Scientist: The target is a DnaA N-terminal domain-containing protein from Bacillota: MDYNEKQNAGNASTFGMKTEEYVAENSDAILERVKEYCRERMTEAVYDFYIKDLKVTGVTRYMTITLVVRSKFTLAVVSDRYGKMLEEAFEAVLGTAVHLQFETALEAESKNERS

The starting binder is a 78-residue minibinder: VARRRRRRRRRRRRALRALLDLFEPIMENPDVSPALKRRIQSLVDRFLDERLPPDEFERVSRRLRALIKRLVRKDRAA

Here is the predicted structure of the unmutated complex.
């Protein structure tokens, strides 16, 4: 256990602020910084086509960050061509290595879905 | 000057949205041949990587969409 079990009532420690929970709670701000990193490394057209509309949908164990894209084809392009750059961008913003997973909006919707 | 830049950005975004709306259904259509899908992706990637002036960007985007539509029609007719 990395965190001291002593109670700090009313004064939450800032140790471990780069946890999965912190990243999930601050995902929009973190992703905005990641997107800025990518924007400097590609044309505005590539950025607008593949990167601008990314969203974080989940953060799970081992700093695994799930990103949603519009379609199966866009997922293939982003994961194949930009996945390493996105991992580098997240690491630059967070100070720790991450693992990325990608899903489509359709997959997310069908899980919440009518059968 | 600032308003012109915003107007140019909106036109670029509109052109890209139109291209994406054409491109994604084609790429996900199982009746479109894999060879044609690769060719279309290559054309789109070249377009996205070019640093075209704003006025040319919209014009080339329209021509690219028209070309893609012709290629898909020809593929289905064969």
């Amino acid at each position: 256990m990395d965190y001291n079990e002593k109670q700090n009532a009313g004064n939450a420690s800032t140790f471990g602020m780069k946890t999965e929970e912190y990243v999930a709670e601050n995902s929009d701000a973190i992703l905005e910084r990641v997107k800025e990193y990518c924007r400097e490394r590609m044309t505005e057209a590539v950025y607008d086509f593949y990167i601008k509309d990314l969203k974080v949908t989940g953060v799970t164990r081992y700093m695994t960050i799930t990103l949603v894209v519009r379609s199966k084809f866009t997922l293939a392009v982003v994961s194949d061509r930009y996945g390493k750059m996105l991992e580098e961008a997240f690491e630059a913003v967070l100070g720790t290595a991450v693992h990325l997973q990608f899903e489509t909006a359709l997959e997310a919707e069908s899980k919440n879905e009518r059968s | 000057v600032a308003r012109r830049r915003r107007r140019r950005r909106r036109r670029r975004r509109r052109a890209l949205r139109a291209l994406l709306d054409l491109f994604e259904p084609i790429m996900e259509n199982p009746d479109v041949s894999p060879a044609l899908k690769r060719r279309i992706q290559s054309l789109v990637d070249r377009f996205l990587d070019e640093r075209l002036p704003p006025d040319e960007f919209e014009r080339v985007s329209r021509r690219l969409r028209a070309l893609i539509k012709r290629l898909v029609r020809k593929d289905r007719a064969a």

What does the site look like?

Colleague: The target offers an aromatic patch, Phe49, Tyr50 and Phe73, flanked by acidic Glu44 and Asp48 and basic Arg70, Lys72 and Arg81. The binder meets it mainly with its first two helices. All structures and binding effects here are computed, not measured.

Scientist: Binding after the binder substitutions Arg17Tyr, Glu28Asp and Leu48Ile: up, down or flat?

Colleague: Predicted sharply down, with no reliable pose. Arg17 sat near the target's like-charged Arg70, Glu28 hydrogen-bonded to Lys72's backbone, and Leu48, in the second helix, nestled against Ala45, Phe49 and Tyr50. Branched isoleucine may fit there poorly.

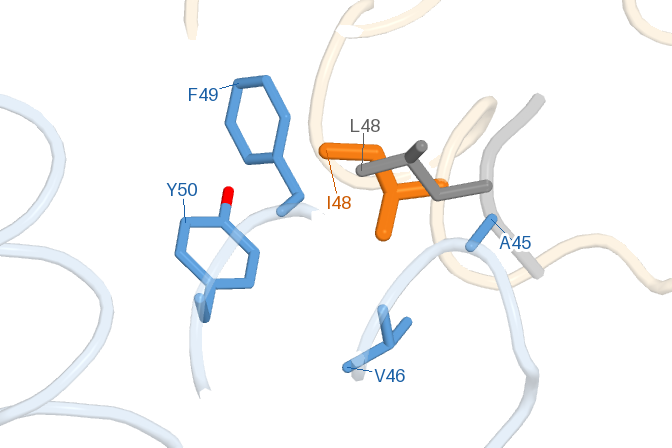
Leu48Ile near target Ala45, Val46, Phe49 and Tyr50, with the old side chain gray, the new orange and the target blue. The close-ups each come from a single predicted structure, whose polar contacts are dashed; the text follows the consensus of the predictions, so the two can differ.

Scientist: Summarise the consequence of Arg13Gln with Glu28Thr.

Colleague: Greatly reduced predicted binding, and an uncertain pose. Removing Arg13's charge near the target's Lys52 should ease repulsion, but short threonine may not reach Lys72's backbone.

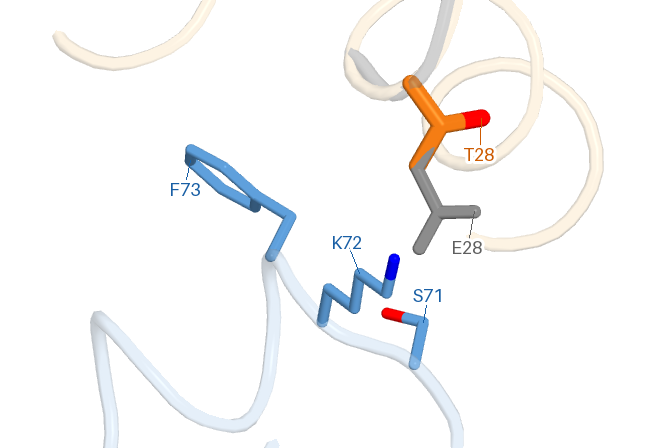
Glu28Thr overlaid on the earlier pose, near target Ser71, Lys72 and Phe73.

Scientist: Do Leu19Phe and Glu24Ser do anything?

Colleague: Yes, they weaken predicted binding, leaving placement unclear. Leu19 touched the target's Phe49, while Glu24 paired with Arg70 and hydrogen-bonded to Ser71 and Thr74. Serine lacks that charge and reach.

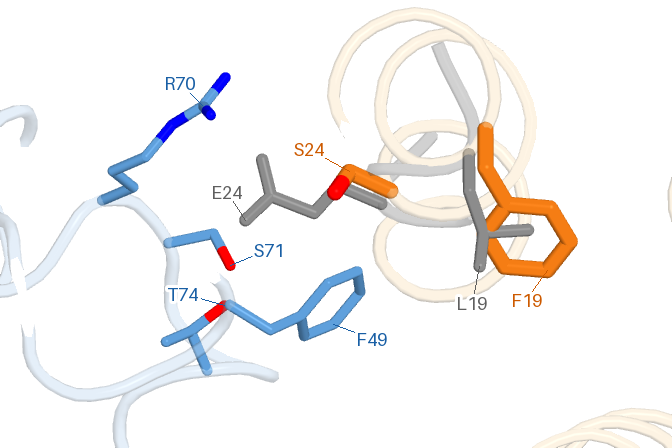
Glu24Ser and Leu19Phe overlaid on the earlier pose, near target Phe49, Arg70, Ser71 and Thr74.

Scientist: Asp21Leu with Met27Tyr: up, down or flat?

Colleague: Up in the predictions, so this becomes the running best. Met27 lay against the target's Phe73, and Tyr27 also covers Lys72. Leu21 gives up a salt bridge with Arg70, and Glu24 and Glu28 lose hydrogen bonds. Broader packing may compensate, though neither substitution is isolated.

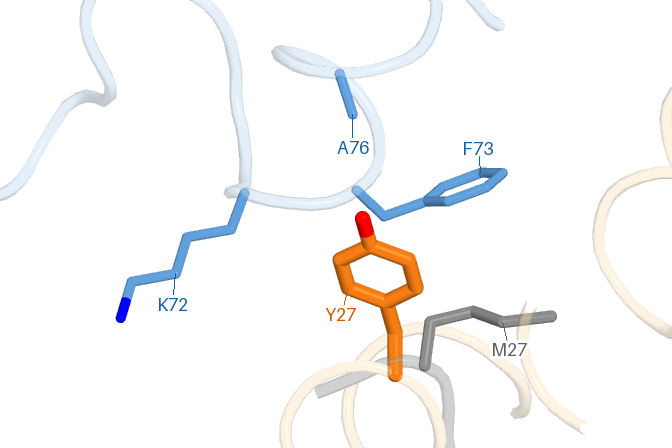
Met27Tyr near target Lys72, Phe73 and Ala76.

Scientist: Summarise the effect of Arg12Tyr, Tyr27Met and Pro34Ala.

Colleague: Enhanced predicted binding, and all three carry forward. Arg12 formed salt bridges with the target's Glu44 and Asp48. Tyr12 hydrogen-bonds to Asp48 and the backbone of Glu44 and Ala45, while binder Arg9 takes over pairing with Glu44, plausibly giving both fit and charge complementarity. Restored Met27 touches Phe73, and position 34 stays off the interface.

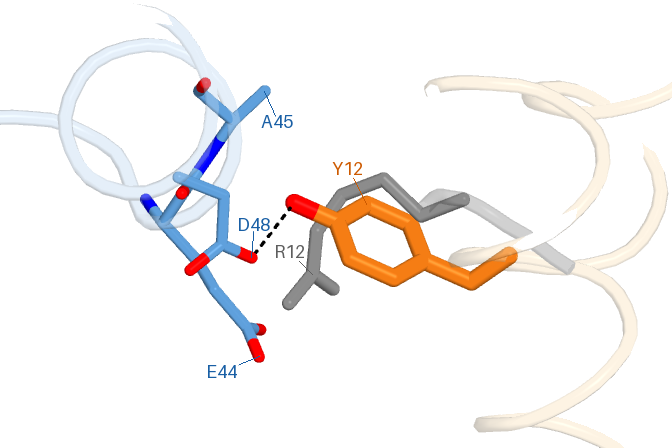
Arg12Tyr near target Glu44, Ala45 and Asp48.

Scientist: Do Tyr12Asn, Glu28Leu and Asp49Phe change anything?

Colleague: Yes, predicted binding weakens greatly, with no dependable pose. Asparagine probably cannot span Tyr12's hydrogen bonds, and leucine cannot replace Glu28's to the target's Ser71 and Lys72. Binder Asp49 only grazed the site.

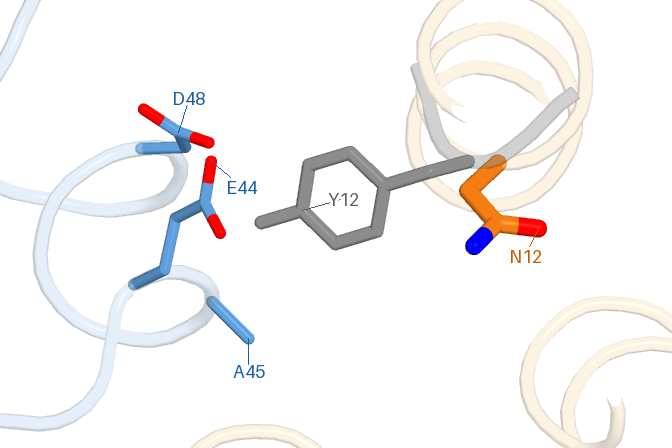
Tyr12Asn overlaid on the earlier pose, near target Glu44, Ala45 and Asp48.

Scientist: Which way does binding go after Leu19Phe, Phe23Asn and Phe57Leu?

Colleague: Far down in the predictions, and the pose is unresolved. Leu19 touched the target's Phe49, Phe23 touched Phe49 and Phe73, and Phe57, in the third helix, touched Ala45. Reshaping so much nonpolar surface together may be the problem.

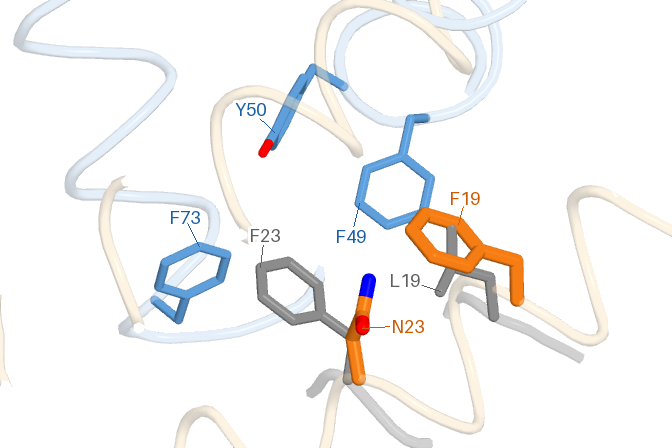
Phe23Asn and Leu19Phe overlaid on the earlier pose, near target Phe49, Tyr50 and Phe73.

Scientist: Sum up the candidate with Leu16Met and Glu28Asp.

Colleague: Essentially unaltered predicted binding, so the running best stands. Met16 keeps leucine's contact with the target's Phe49 and trades Asp48 for Ala45. Shorter Asp28 only brushes Ser71, Lys72 and Phe73, so Glu28's hydrogen bonds seem dispensable in this combination.

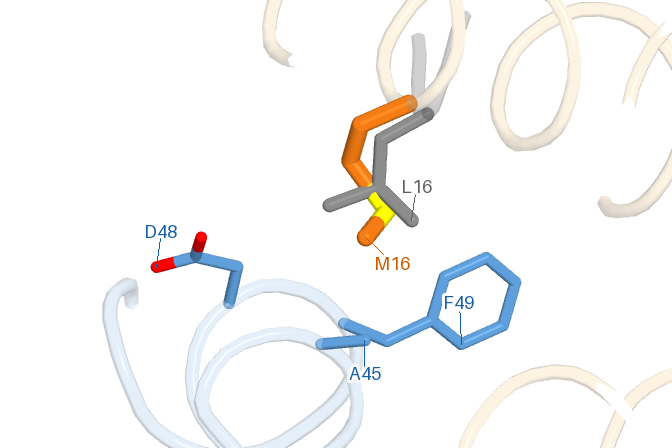
Leu16Met near target Ala45, Asp48 and Phe49.

Scientist: Do Gln41Phe and Leu48Asn matter?

Colleague: Yes, they greatly weaken modelled binding, and no clear pose emerges. Gln41 rested on the target's Phe73, and Leu48 on Ala45 and Phe49. Polar asparagine probably suits that greasy spot badly.

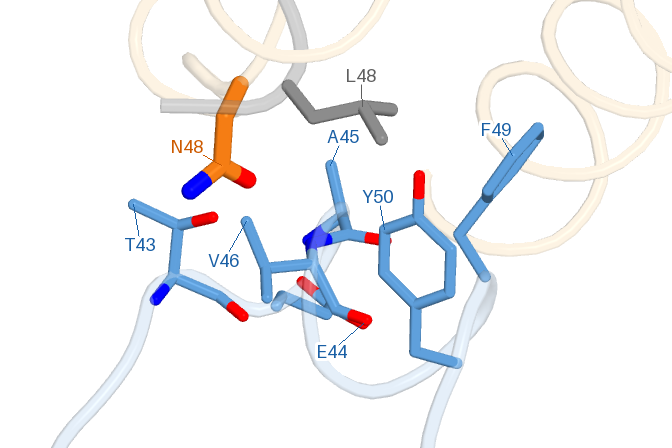
Leu48Asn overlaid on the earlier pose, near target Thr43, Ala45, Phe49 and Tyr50.

Scientist: Met27Trp, Asp49Tyr and Arg51His: up, down or flat?

Colleague: Predicted steeply down, without a trustworthy pose. Met27 met the target's Phe73, while peripheral Asp49 and the loop's Arg51 lay by Thr43. The new rings may crowd these edges, although tyrosine was accommodated at 27.

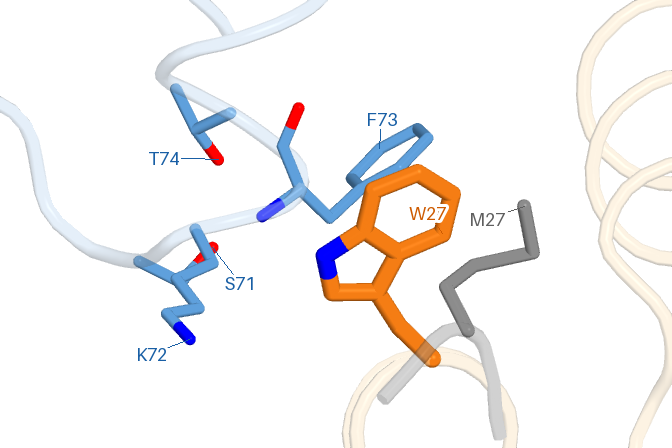
Met27Trp overlaid on the earlier pose, near target Ser71, Lys72, Phe73 and Thr74.

Scientist: Summarise Glu24Asp, Met27Gln and Leu48Met.

Colleague: Much reduced predicted binding. Gln27 still touches the target's Phe73, and Met48 keeps leucine's contacts, adding Val46. But Asp24 hardly reaches Arg70, Ser71 or Thr74, and Glu28 loses its bond to Lys72. The shorter acid may loosen this edge.

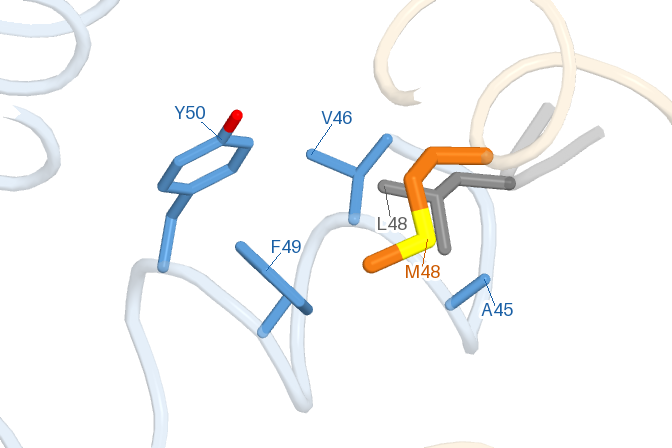
Leu48Met near target Ala45, Val46, Phe49 and Tyr50.

Scientist: Do Arg9Gln, Glu28Gln and Leu48Phe have any effect?

Colleague: Yes, predicted binding is far weaker and placement uncertain. Gln9 cannot form Arg9's salt bridge with the target's Glu44, Gln28 removes an acid beside Lys72, and Phe48 may fit poorly against Ala45 and Phe49.

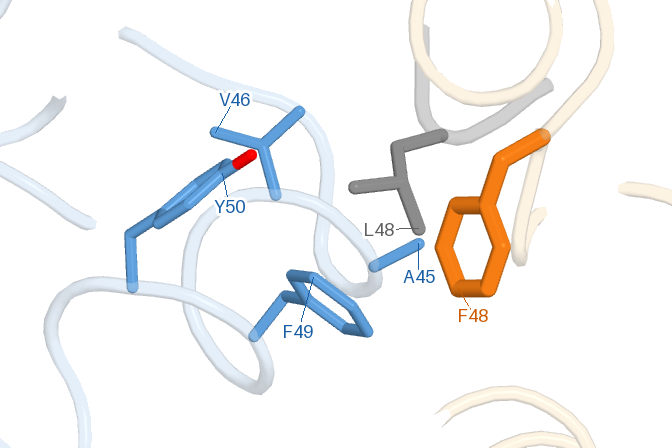
Leu48Phe overlaid on the earlier pose, near target Ala45, Val46, Phe49 and Tyr50.

Scientist: Binding after Leu16Asn and Arg51Ser?

Colleague: Predicted far down, with no settled pose. Leu16 covered the target's Asp48 and Phe49, and Arg51 leaned on Thr43. Small polar replacements probably lose that coverage.

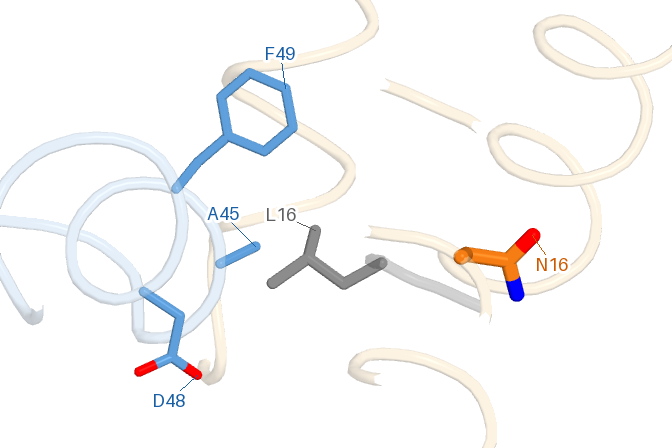
Leu16Asn overlaid on the earlier pose, near target Ala45, Asp48 and Phe49.

Scientist: Sum up Arg9Tyr, Arg51Gln and Phe57Ile.

Colleague: Greatly reduced predicted binding, and the pose is in doubt. Tyr9 lacks the charge to pair with the target's Glu44, while the smaller residues may lose Arg51's hold on Thr43 and Phe57's on Ala45.

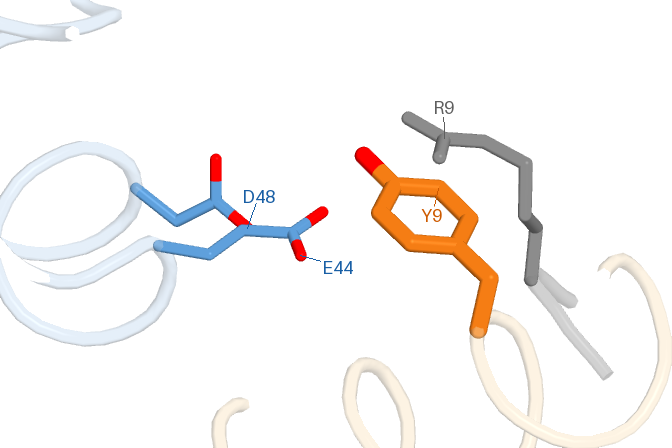
Arg9Tyr near target Glu44 and Asp48.

Scientist: Do Leu20Phe, Leu48Met and Asp49Asn do anything?

Colleague: Yes, they weaken predicted binding. Phe20 retains leucine's contacts with the target's Phe49 and Arg70, Met48 adds Val46 and Tyr50, and Asn49 remains marginal. These contacts don't explain the drop.

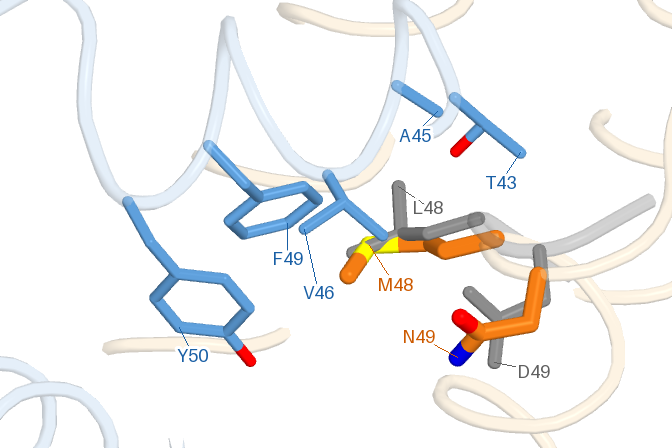
Leu48Met and Asp49Asn near target Thr43, Ala45, Val46, Phe49 and Tyr50.

Scientist: Arg9Asn with Glu28Gln: up, down or flat?

Colleague: Sharply down in the predictions. Asn9 loses the salt bridge and scarcely meets the target's Glu44, while Gln28 loses the hydrogen bonds to Ser71 and Lys72. Neutralising both edges may be costly.

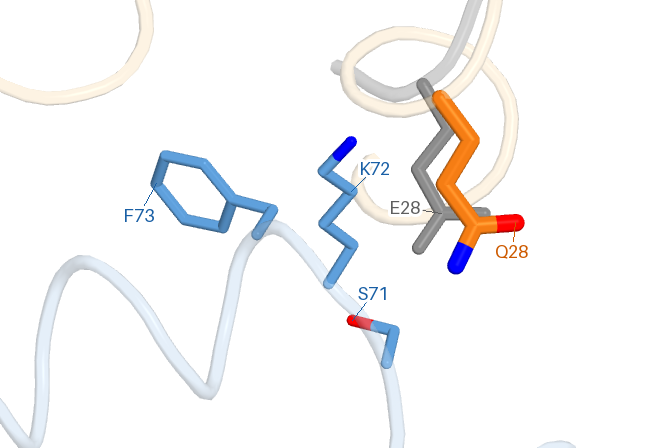
Glu28Gln near target Ser71, Lys72 and Phe73.

Scientist: Summarise Gln41Asp, Asp49Asn and Pro54Arg.

Colleague: Enhanced predicted binding, making a new running best. Asp41 trades glutamine's contact with the target's Phe73 for a salt bridge with Arg81. Arg54, in the third helix, pairs with Glu44, where proline made no lasting contact. Asn49 stays peripheral, so the added charge pairs are the likely explanation.

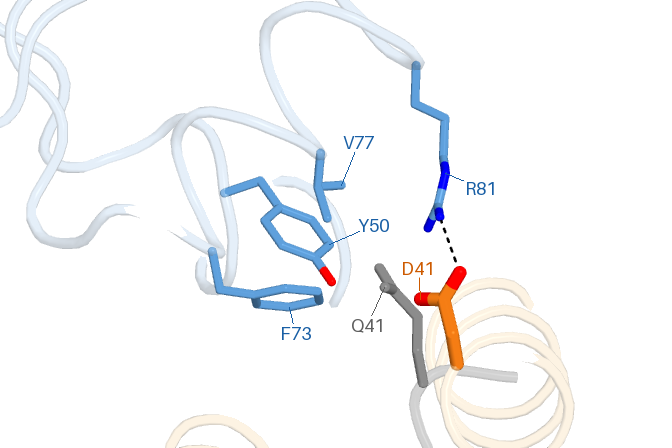
Gln41Asp near target Tyr50, Phe73, Val77 and Arg81.

Scientist: Do Phe23Thr and Leu71Met make a difference?

Colleague: Yes, they strengthen predicted binding, and both are kept. Thr23 largely gives up phenylalanine's contact with the target's Phe49 and Phe73, and position 71 remains outside the interface. Glu24 now forms a salt bridge with Arg70, though it loses its bond to Thr74, and Glu28 rests against Lys72. Less bulk may let the first helix settle differently.

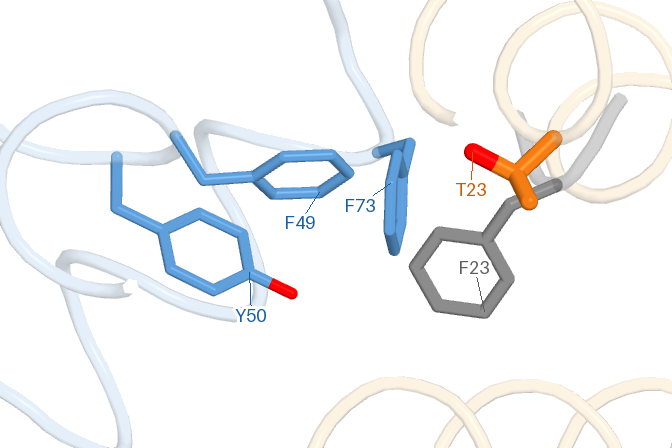
Phe23Thr near target Phe49, Tyr50 and Phe73.

Scientist: Which design is best overall?

Colleague: That candidate, predicted to bind far better than the start, with a confidently modelled interface: VARRRRRRRRRYRRALRALLLLTEPIMENPDVSAALKRRIDSLVDRFLNERLPRDEFERVSRRLRALIKRMVRKDRAA

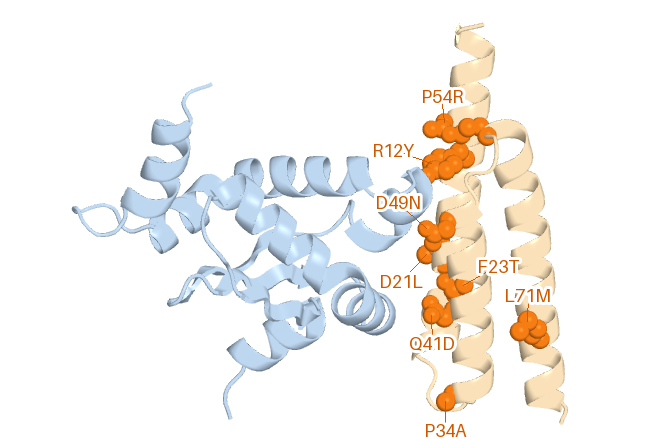
The final complex, with the target pale blue, the binder pale orange and side chains differing from the start as orange spheres.

Scientist: What does this target want from a binder?

Colleague: The predictions favor an aliphatic centre: binder Leu16, Leu19, Leu20, Val44 and Leu48 around the target's Phe49, with Met27 on Phe73, Phe57 on Ala45 and Arg51 against Thr43. Position 23 can be small.

Around that, they favor matched polar partners: Tyr12 hydrogen-bonding to Asp48 and the nearby backbone, Arg54 facing Glu44, Asp41 and Asp45 facing Arg81, and long acids at 24 and 28 along the target's Arg70 to Phe73 stretch.

They argue against replacing Leu48 or Arg51, shortening Glu24, neutralising Arg9 or Glu28, making Leu16 polar, or putting rings at 19 or 20. Those substitutions always came with others, so each individual warning is an inference.